Client: The target is a YopX family protein from Fusobacterium: MKNPNLRFWDKTNKKMVKIEDLPAITLPEIFKNYKIMCSTGFKDKNNNEIFEGDILEIEIENTGRKRKLLCRIGKFKKKIIAIDKKRHTAEINGFYFLSDTFDTLLPTIKNKISDTEKMVVLGNMYETTELMVW

The starting nanobody, numbered sequentially like the target, is: QGQLVESGGGLVQPGGSLRLSCADAGDSDNVYPMAWYRQAPGKERELVARISIFSGTEYADFVKGRFTISRDNAKSTLYLQMNSLKPEDTAMYYCARYDYAAPEYDYWGQGTRVTVSA

Predicted complex (target, then binder):
């Protein structure tokens, strides 16, 4: 596999490994001993692929303020205003970003440019644990 | 399914201190926003303190610097250091884990009782 959509964190040896570096063990042992992270399929400002568990930074447009984000993949619920202009709770299955202010951020695409192209990957929650604080 | 287990409550005199702990037995591989809530008899459950995934903290106004929320991600444990306790702090204390992915993932423990009396 020359462009895997997965990233593996070895819980025992505390290192990130690629699928070709996995030991010859059973699938249950892989799930037990590794954290498996999916790619979002999107890239950041520097053309780096964004994975589940990545820690990113985004600058709030023209303010100089920056927000730290954690990339998650899975189900989440978000309050939206539908076409009928009423508030609803939508269940979305995909990737999203948790912020340092208890909010979620859903990236959008405008003029074929994703909001992820405004982000910079700083590291991830496993290799750069110092980023999991202010 | 994850299960939160609170401990550290008890009977203490006014001005005393307690340290509450909340162990997360279910999912030690993830970091979640977490909070402490309290509920006195006959009252609604109220937020005491919360901590973000990046360890940013927020406190209810009544805390006034007396309590400190913290966590140890390696142990999947949330703490609440409670100092200068007052009789009005008497309540059942609950920890909560927020998972914005689904509303049913607002996990709550069974609580630990704090009684502050002379």
């Amino acid at each position: 596999m020359k462009n895997p959509n997965l990233r593996f964190w070895d819980k025992t040896n505390k290192k990130m490994v690629k699928i070709e570096d996995l030991p010859a063990i059973t699938l249950p042992e892989i799930f037990k001993n590794y954290k498996i992270m999916c790619s979002t399929g999107f890239k950041d400002k520097n053309n780096n692929e964004i994975f589940e568990g990545d820690i990113l930074e985004i600058e709030i447009e023209n303010t100089g303020r920056k927000r730290k984000l954690l990339c998650r993949i899975g189900k989440f619920k978000k309050k939206i205003i539908a076409i009928d202009k009423k508030r609803h709770t939508a269940e979305i299955n995909g990737f999203y970003f948790l912020s340092d202010t208890f909010d979620t951020l859903l990236p959008t695409i405008k003029n074929k440019i994703s909001d992820t192209e405004k982000m910079v990957v700083l590291g991830n929650m496993y290799e750069t644990t110092e980023l999991m604080v202010w | 399914q994850g299960q939160l287990v609170e401990s550290g409550g008890g009977l203490v005199q006014p001005g005393g201190s307690l340290r509450l702990s909340c162990a997360d037995a279910g999912d030690s591989d993830n970091v979640y926003p977490m909070a402490w809530y309290r509920q006195a008899p006959g009252k609604e459950r109220e937020l005491v303190a919360r901590i973000s995934i990046f360890s940013g903290t927020e406190y209810a106004d009544f805390v006034k610097g007396r309590f400190t929320i913290s966590r140890d991600n390696a142990k999947s444990t949330l703490y609440l250091q409670m100092n200068s306790l007052k009789p009005e702090d008497t309540a059942m204390y609950y920890c909560a884990r927020y998972d914005y992915a689904a509303p049913e993932y607002d996990y709550w423990g069974q609580g630990t009782r704090v009684t502050v009396s002379a």

Consultant: Every structure and effect discussed here comes from prediction, not measurement.

Client: In the first step, what's the binding outcome of p.Arg50Glu/p.Gly56Ile?

Consultant: A large predicted reduction. In the starting CDR2, Arg50 rests against the target's Phe102, while Gly56 grazes that ring and Trp134. The variant has no reliably modelled pose, and the charge reversal cannot be separated from the added bulk.

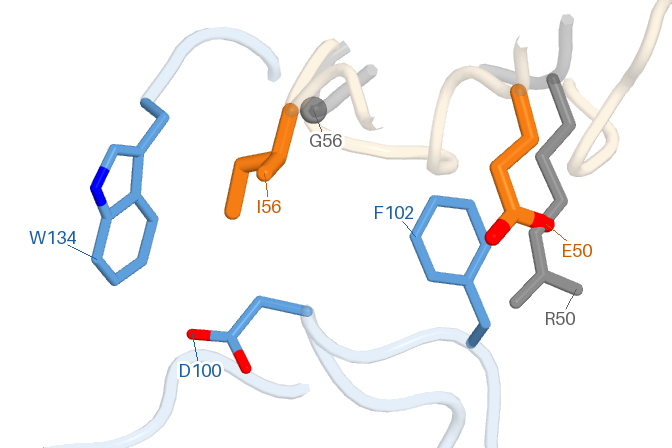
Mutations p.Arg50Glu/p.Gly56Ile near target Asp100, Phe102 and Trp134, with old side chains gray, new ones orange and target residues blue. Throughout, dashed lines are the polar contacts of just the one model drawn; a bond that most other predictions lack is treated as absent in the text.

Client: How would you tag p.Pro33Trp/p.Ala101Val: better, worse or tie?

Consultant: A predicted tie, so the start remains the incumbent. In CDR1, Trp33 reaches target Phe102, whereas proline has no steady partner. In CDR3, residue 101 trades target Lys75 for Thr104. The binder's Asp29 loses its salt bridge to target Lys11, so gains and losses may cancel.

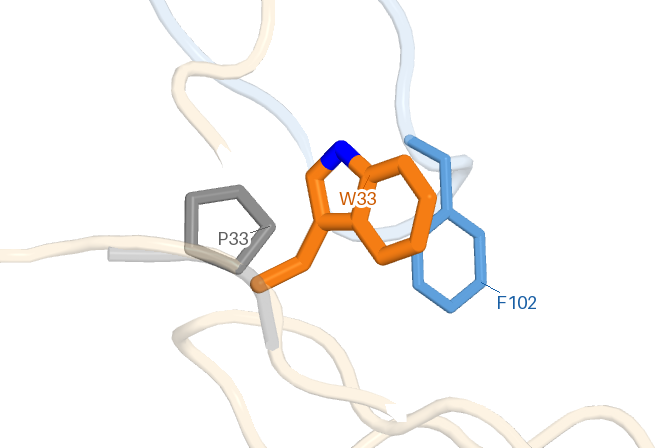
Mutation p.Pro33Trp beside target Phe102.

Client: Can p.Ala101Gln be regarded as beneficial for engaging the target?

Consultant: No, it is predicted to be inconsequential. Alanine sits against target Lys75, while the longer, polar glutamine only brushes Lys75, Phe76 and Tyr96, apparently adding nothing useful.

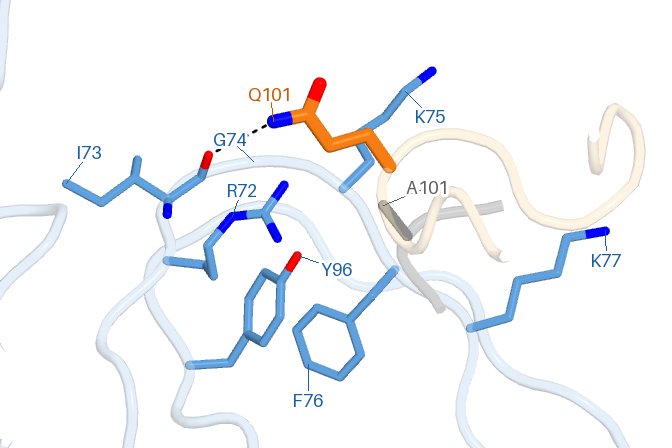
Mutation p.Ala101Gln with target Lys75, Phe76, Lys77 and Tyr96.

Client: Is p.Ser55Phe worse at binding than the incumbent?

Consultant: Yes, it is predicted to be worse. This CDR2 serine lightly touches target Met132 and Trp134. There may be too little room for an aromatic ring, but the variant's placement is too uncertain to tell.

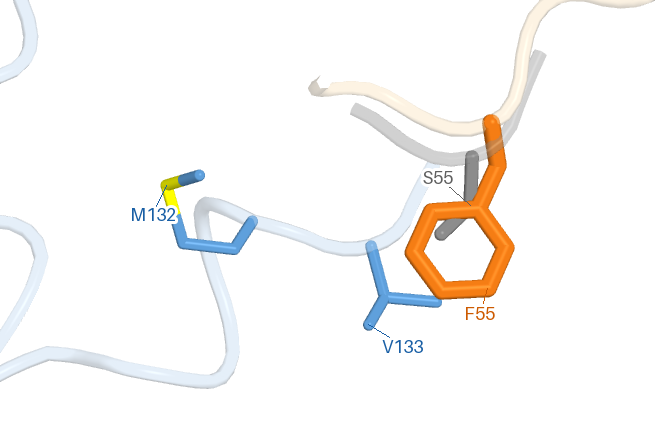
Mutation p.Ser55Phe near target Met132 and Val133.

Client: Good or bad for binding: p.Asp29Asn/p.Ile53Leu?

Consultant: Bad, by prediction. Asp29 in CDR1 pairs with target Lys11 and has a backbone hydrogen bond to Tyr126; Ile53 in CDR2 lies against target Leu70 and Leu98. Removing the charge or shifting the branch point could be responsible, and no dependable pose distinguishes them.

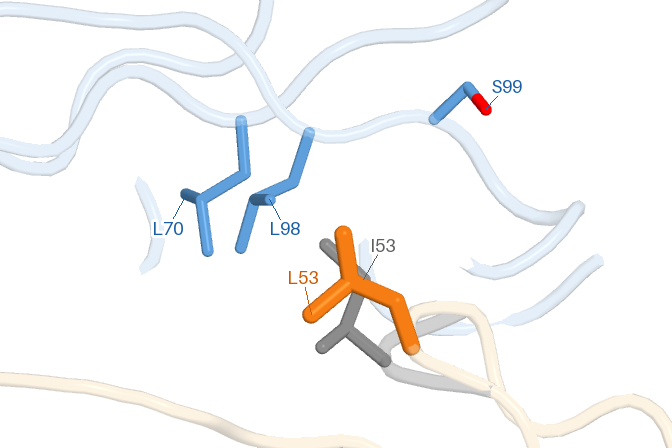
Mutation p.Ile53Leu with target Leu70, Leu98 and Ser99.

Client: What does p.Ser52Trp/p.Glu58Val do to binding?

Consultant: Predicted binding drops sharply. Both original CDR2 residues lean on target Phe102. Tryptophan might crowd that ring, or valine might fall short of it, but the model cannot place this variant with confidence.

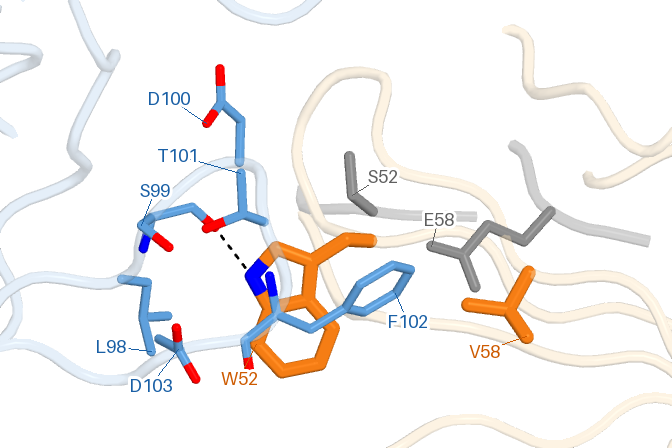
Mutations p.Ser52Trp/p.Glu58Val along the target stretch from Leu98 to Asp103.

Client: Is p.Ile53Val beneficial?

Consultant: Yes, it is predicted to help, and it becomes the incumbent. Valine keeps isoleucine's contacts with target Leu70 and Leu98, so contacts alone don't explain the gain. Perhaps a smaller side chain with the same beta branching fits these leucines more comfortably.

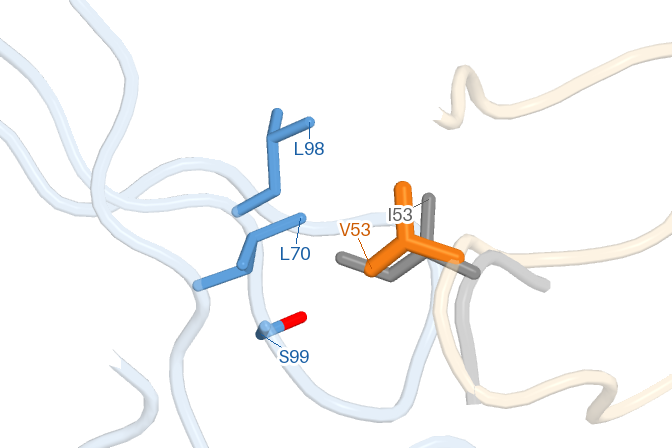
Mutation p.Ile53Val with target Leu70, Leu98 and Ser99.

Client: Does p.Ser52Thr/p.Pro103Gly bind worse than that incumbent?

Consultant: No, it is predicted to bind better, and both mutations carry forward. Thr52 keeps serine's contact with target Phe102 and adds Asp100 and Thr101. In CDR3, Pro103 has no stable contact in the incumbent, and glycine just skims target Lys77.

Elsewhere, binder Tyr100 gains a backbone-to-backbone hydrogen bond with Lys77 and contact with target Tyr96. Binder Asp29 settles against target Lys11, while binder Phe54 loses Asp100. Threonine's extra methyl or glycine's flexibility could help, but neither can be credited alone.

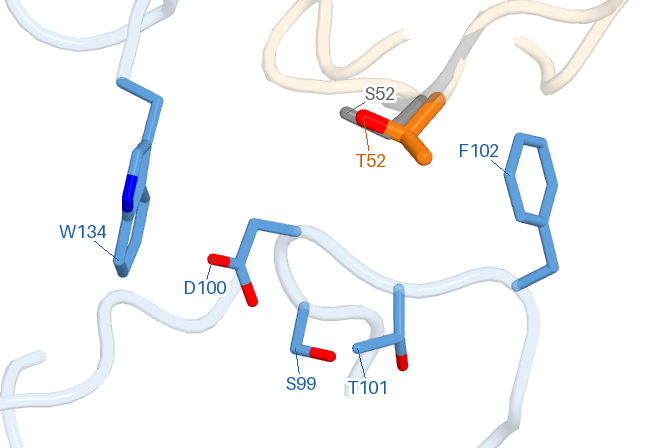
Mutation p.Ser52Thr near target Asp100, Thr101 and Phe102.

Client: Is p.Phe54Glu/p.Tyr100Lys good or bad?

Consultant: Very bad for predicted binding. Phe54 in CDR2 nestles among target Ile55, Lys68, Leu69, Leu70, Ser99 and Met132, its backbone bonded to that of Trp134. Tyr100 in CDR3 meets target Phe76, Tyr96, Leu98 and Thr104. No trustworthy pose emerges; charged side chains probably suit these largely nonpolar patches poorly, though each mutation's share is unknown.

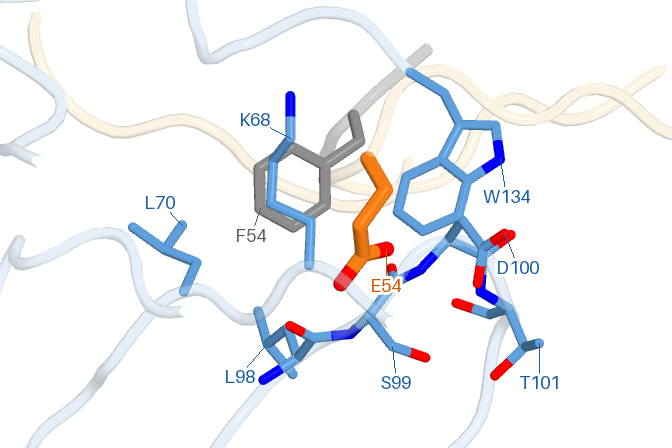
Mutation p.Phe54Glu, overlaid on the earlier design's pose, with target Lys68, Leu70, Ser99 and Trp134.

Client: What's the outcome of p.Ala101Leu?

Consultant: A large reduction in predicted binding. Leucine keeps target Lys75 and reaches Glu91. Binder Phe54 regains target Asp100, while binder Asp29 stops packing against Lys11. A greasy group between charged residues may be unfavorable; size alone is unlikely to explain it, since glutamine is tolerated in the starting design.

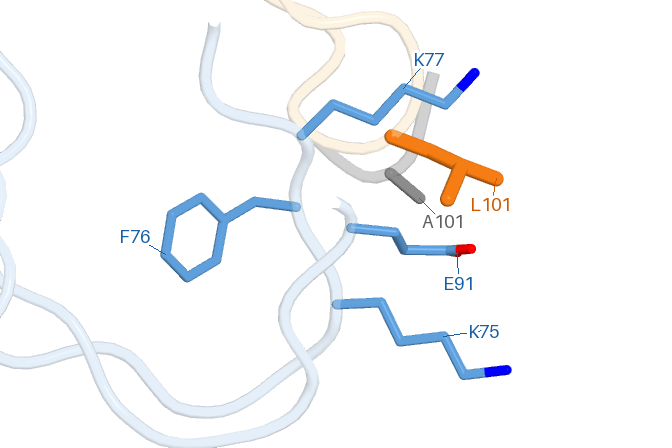
Mutation p.Ala101Leu with target Lys75, Phe76, Lys77 and Glu91.

Client: Better, worse or tie for p.Val31Tyr/p.Phe54Met?

Consultant: Worse, as computed. In CDR1, Tyr31 retains valine's contacts with target Met125 and Met132 and adds a backbone hydrogen bond to Arg72. Met54 keeps target Leu70, Ser99, Met132 and the Trp134 bond, but loses Ile55, Lys68 and Leu69. Binder Asp29 and Tyr100 also lose packing against target Lys11 and Tyr96, respectively. The missing ring is a plausible cause, though this step doesn't isolate it.

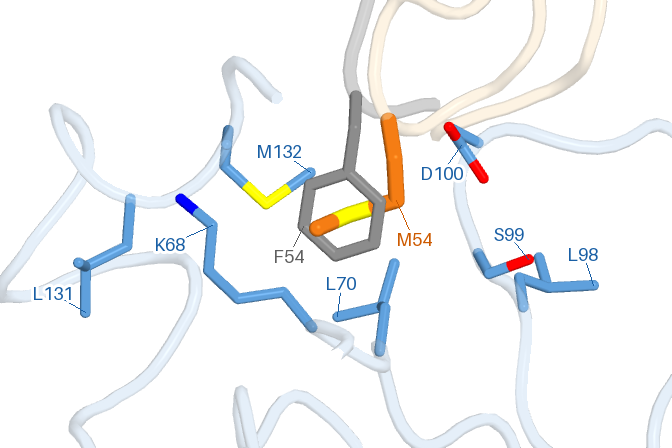
Mutation p.Phe54Met among target Lys68, Leu70, Ser99 and Met132.

Client: Does p.Ala101Asn benefit target engagement?

Consultant: No, it is predicted to be detrimental. Asparagine touches target Lys75 just as alanine does, so the contacts leave the decline unexplained.

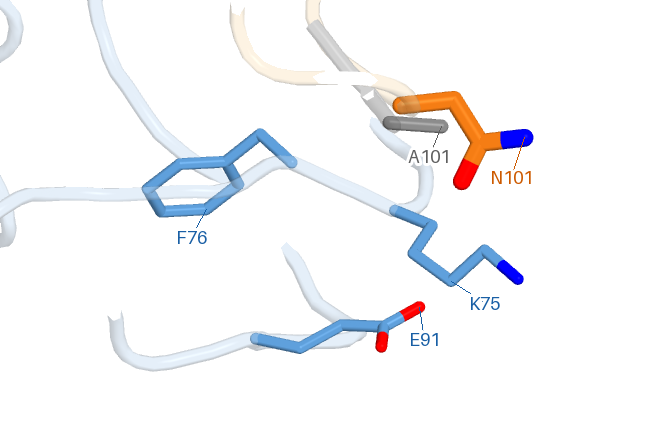
Mutation p.Ala101Asn with target Lys75, Phe76 and Glu91.

Client: Is p.Val53Ile/p.Phe54Leu worse than the incumbent?

Consultant: Yes, far worse in the prediction, with no settled pose. It undoes the favorable valine against target Leu70 and Leu98 and removes the neighboring ring from the target's Lys68 to Leu70 strand. Both changes may contribute.

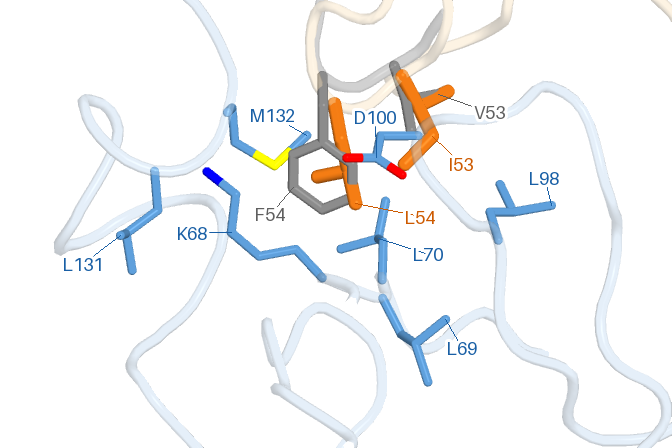
Mutations p.Val53Ile/p.Phe54Leu near target Lys68, Leu69, Leu70 and Leu98.

Client: Good or bad: p.Phe54Ile alone?

Consultant: Very bad, as modelled. Isoleucine still meets target Lys68, Leu69, Leu70 and Ser99, but loses Ile55 and Met132, and touches Trp134 without the backbone bond. CDR1 loosens too: Asp29 loses its packing on target Lys11 and its bond to Tyr126, and Val31 leaves Met132. Hydrophobicity alone seems insufficient at position 54; the broad, flat ring probably matters.

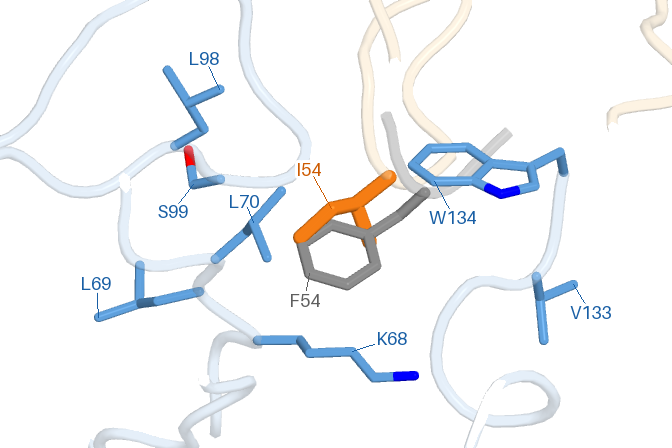
Mutation p.Phe54Ile with target Lys68, Leu69, Leu70, Ser99 and Trp134.

Client: What's the binding outcome of p.Tyr32Asp?

Consultant: A predicted improvement, making it the incumbent. This CDR1 tyrosine hardly reaches target Arg72, whereas aspartate forms a salt bridge with it, the likely source of the gain. Binder Val31 adds contact with target Leu70. Binder Asp29 leaves target Lys11 for a salt bridge with Lys35, and a different hydrogen bond to Tyr126 replaces its backbone one.

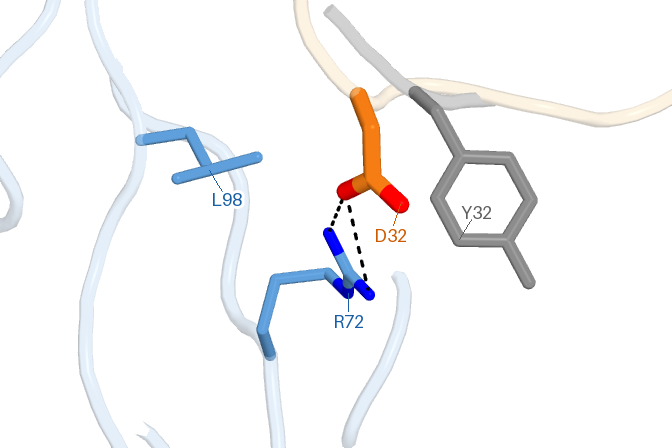
Mutation p.Tyr32Asp with target Arg72 and Leu98.

Client: Which design comes out best overall?

Consultant: The one carrying p.Tyr32Asp/p.Ser52Thr/p.Ile53Val/p.Pro103Gly, predicted to bind far better than the start: QGQLVESGGGLVQPGGSLRLSCADAGDSDNVDPMAWYRQAPGKERELVARITVFSGTEYADFVKGRFTISRDNAKSTLYLQMNSLKPEDTAMYYCARYDYAAGEYDYWGQGTRVTVSA

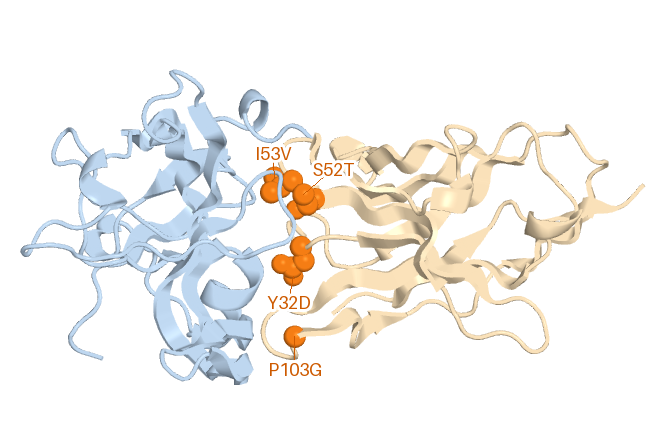
The whole final complex, target pale blue and binder pale orange, with side chains that differ from the start as orange spheres.

Client: What does this target want from a binder?

Consultant: The predictions favor a hydrophobic center supported by acidic CDR1 residues. Binder Phe54 lies against target Ile55 and the Lys68 to Leu70 strand. Binder Tyr100, never changed alone, covers target Leu98 and Thr104 and bonds to Lys77's backbone. In CDR1, Asp29 and Asp32 pair with target Lys35 and Arg72, while Val31 supplies nonpolar contact.

Around Phe54, the predictions favor compact side chains. Thr52 joins binder Pro33, Arg50 and Glu58 around target Phe102. In the final model, Val53 now meets target Met132 and Trp134, and the backbones of Phe54 and Ser55 bond to target Val133. Framework Arg71 and Asn73 also contact Trp134. In CDR3, nothing tried beats Ala101, and Gly103 is supported only together with Thr52.

They disfavor replacing Phe54, putting phenylalanine at 55, or putting leucine or asparagine at 101. The paired changes at 50 and 56, 52 and 58, and 29 and 53 also fare poorly, though no single member can be blamed.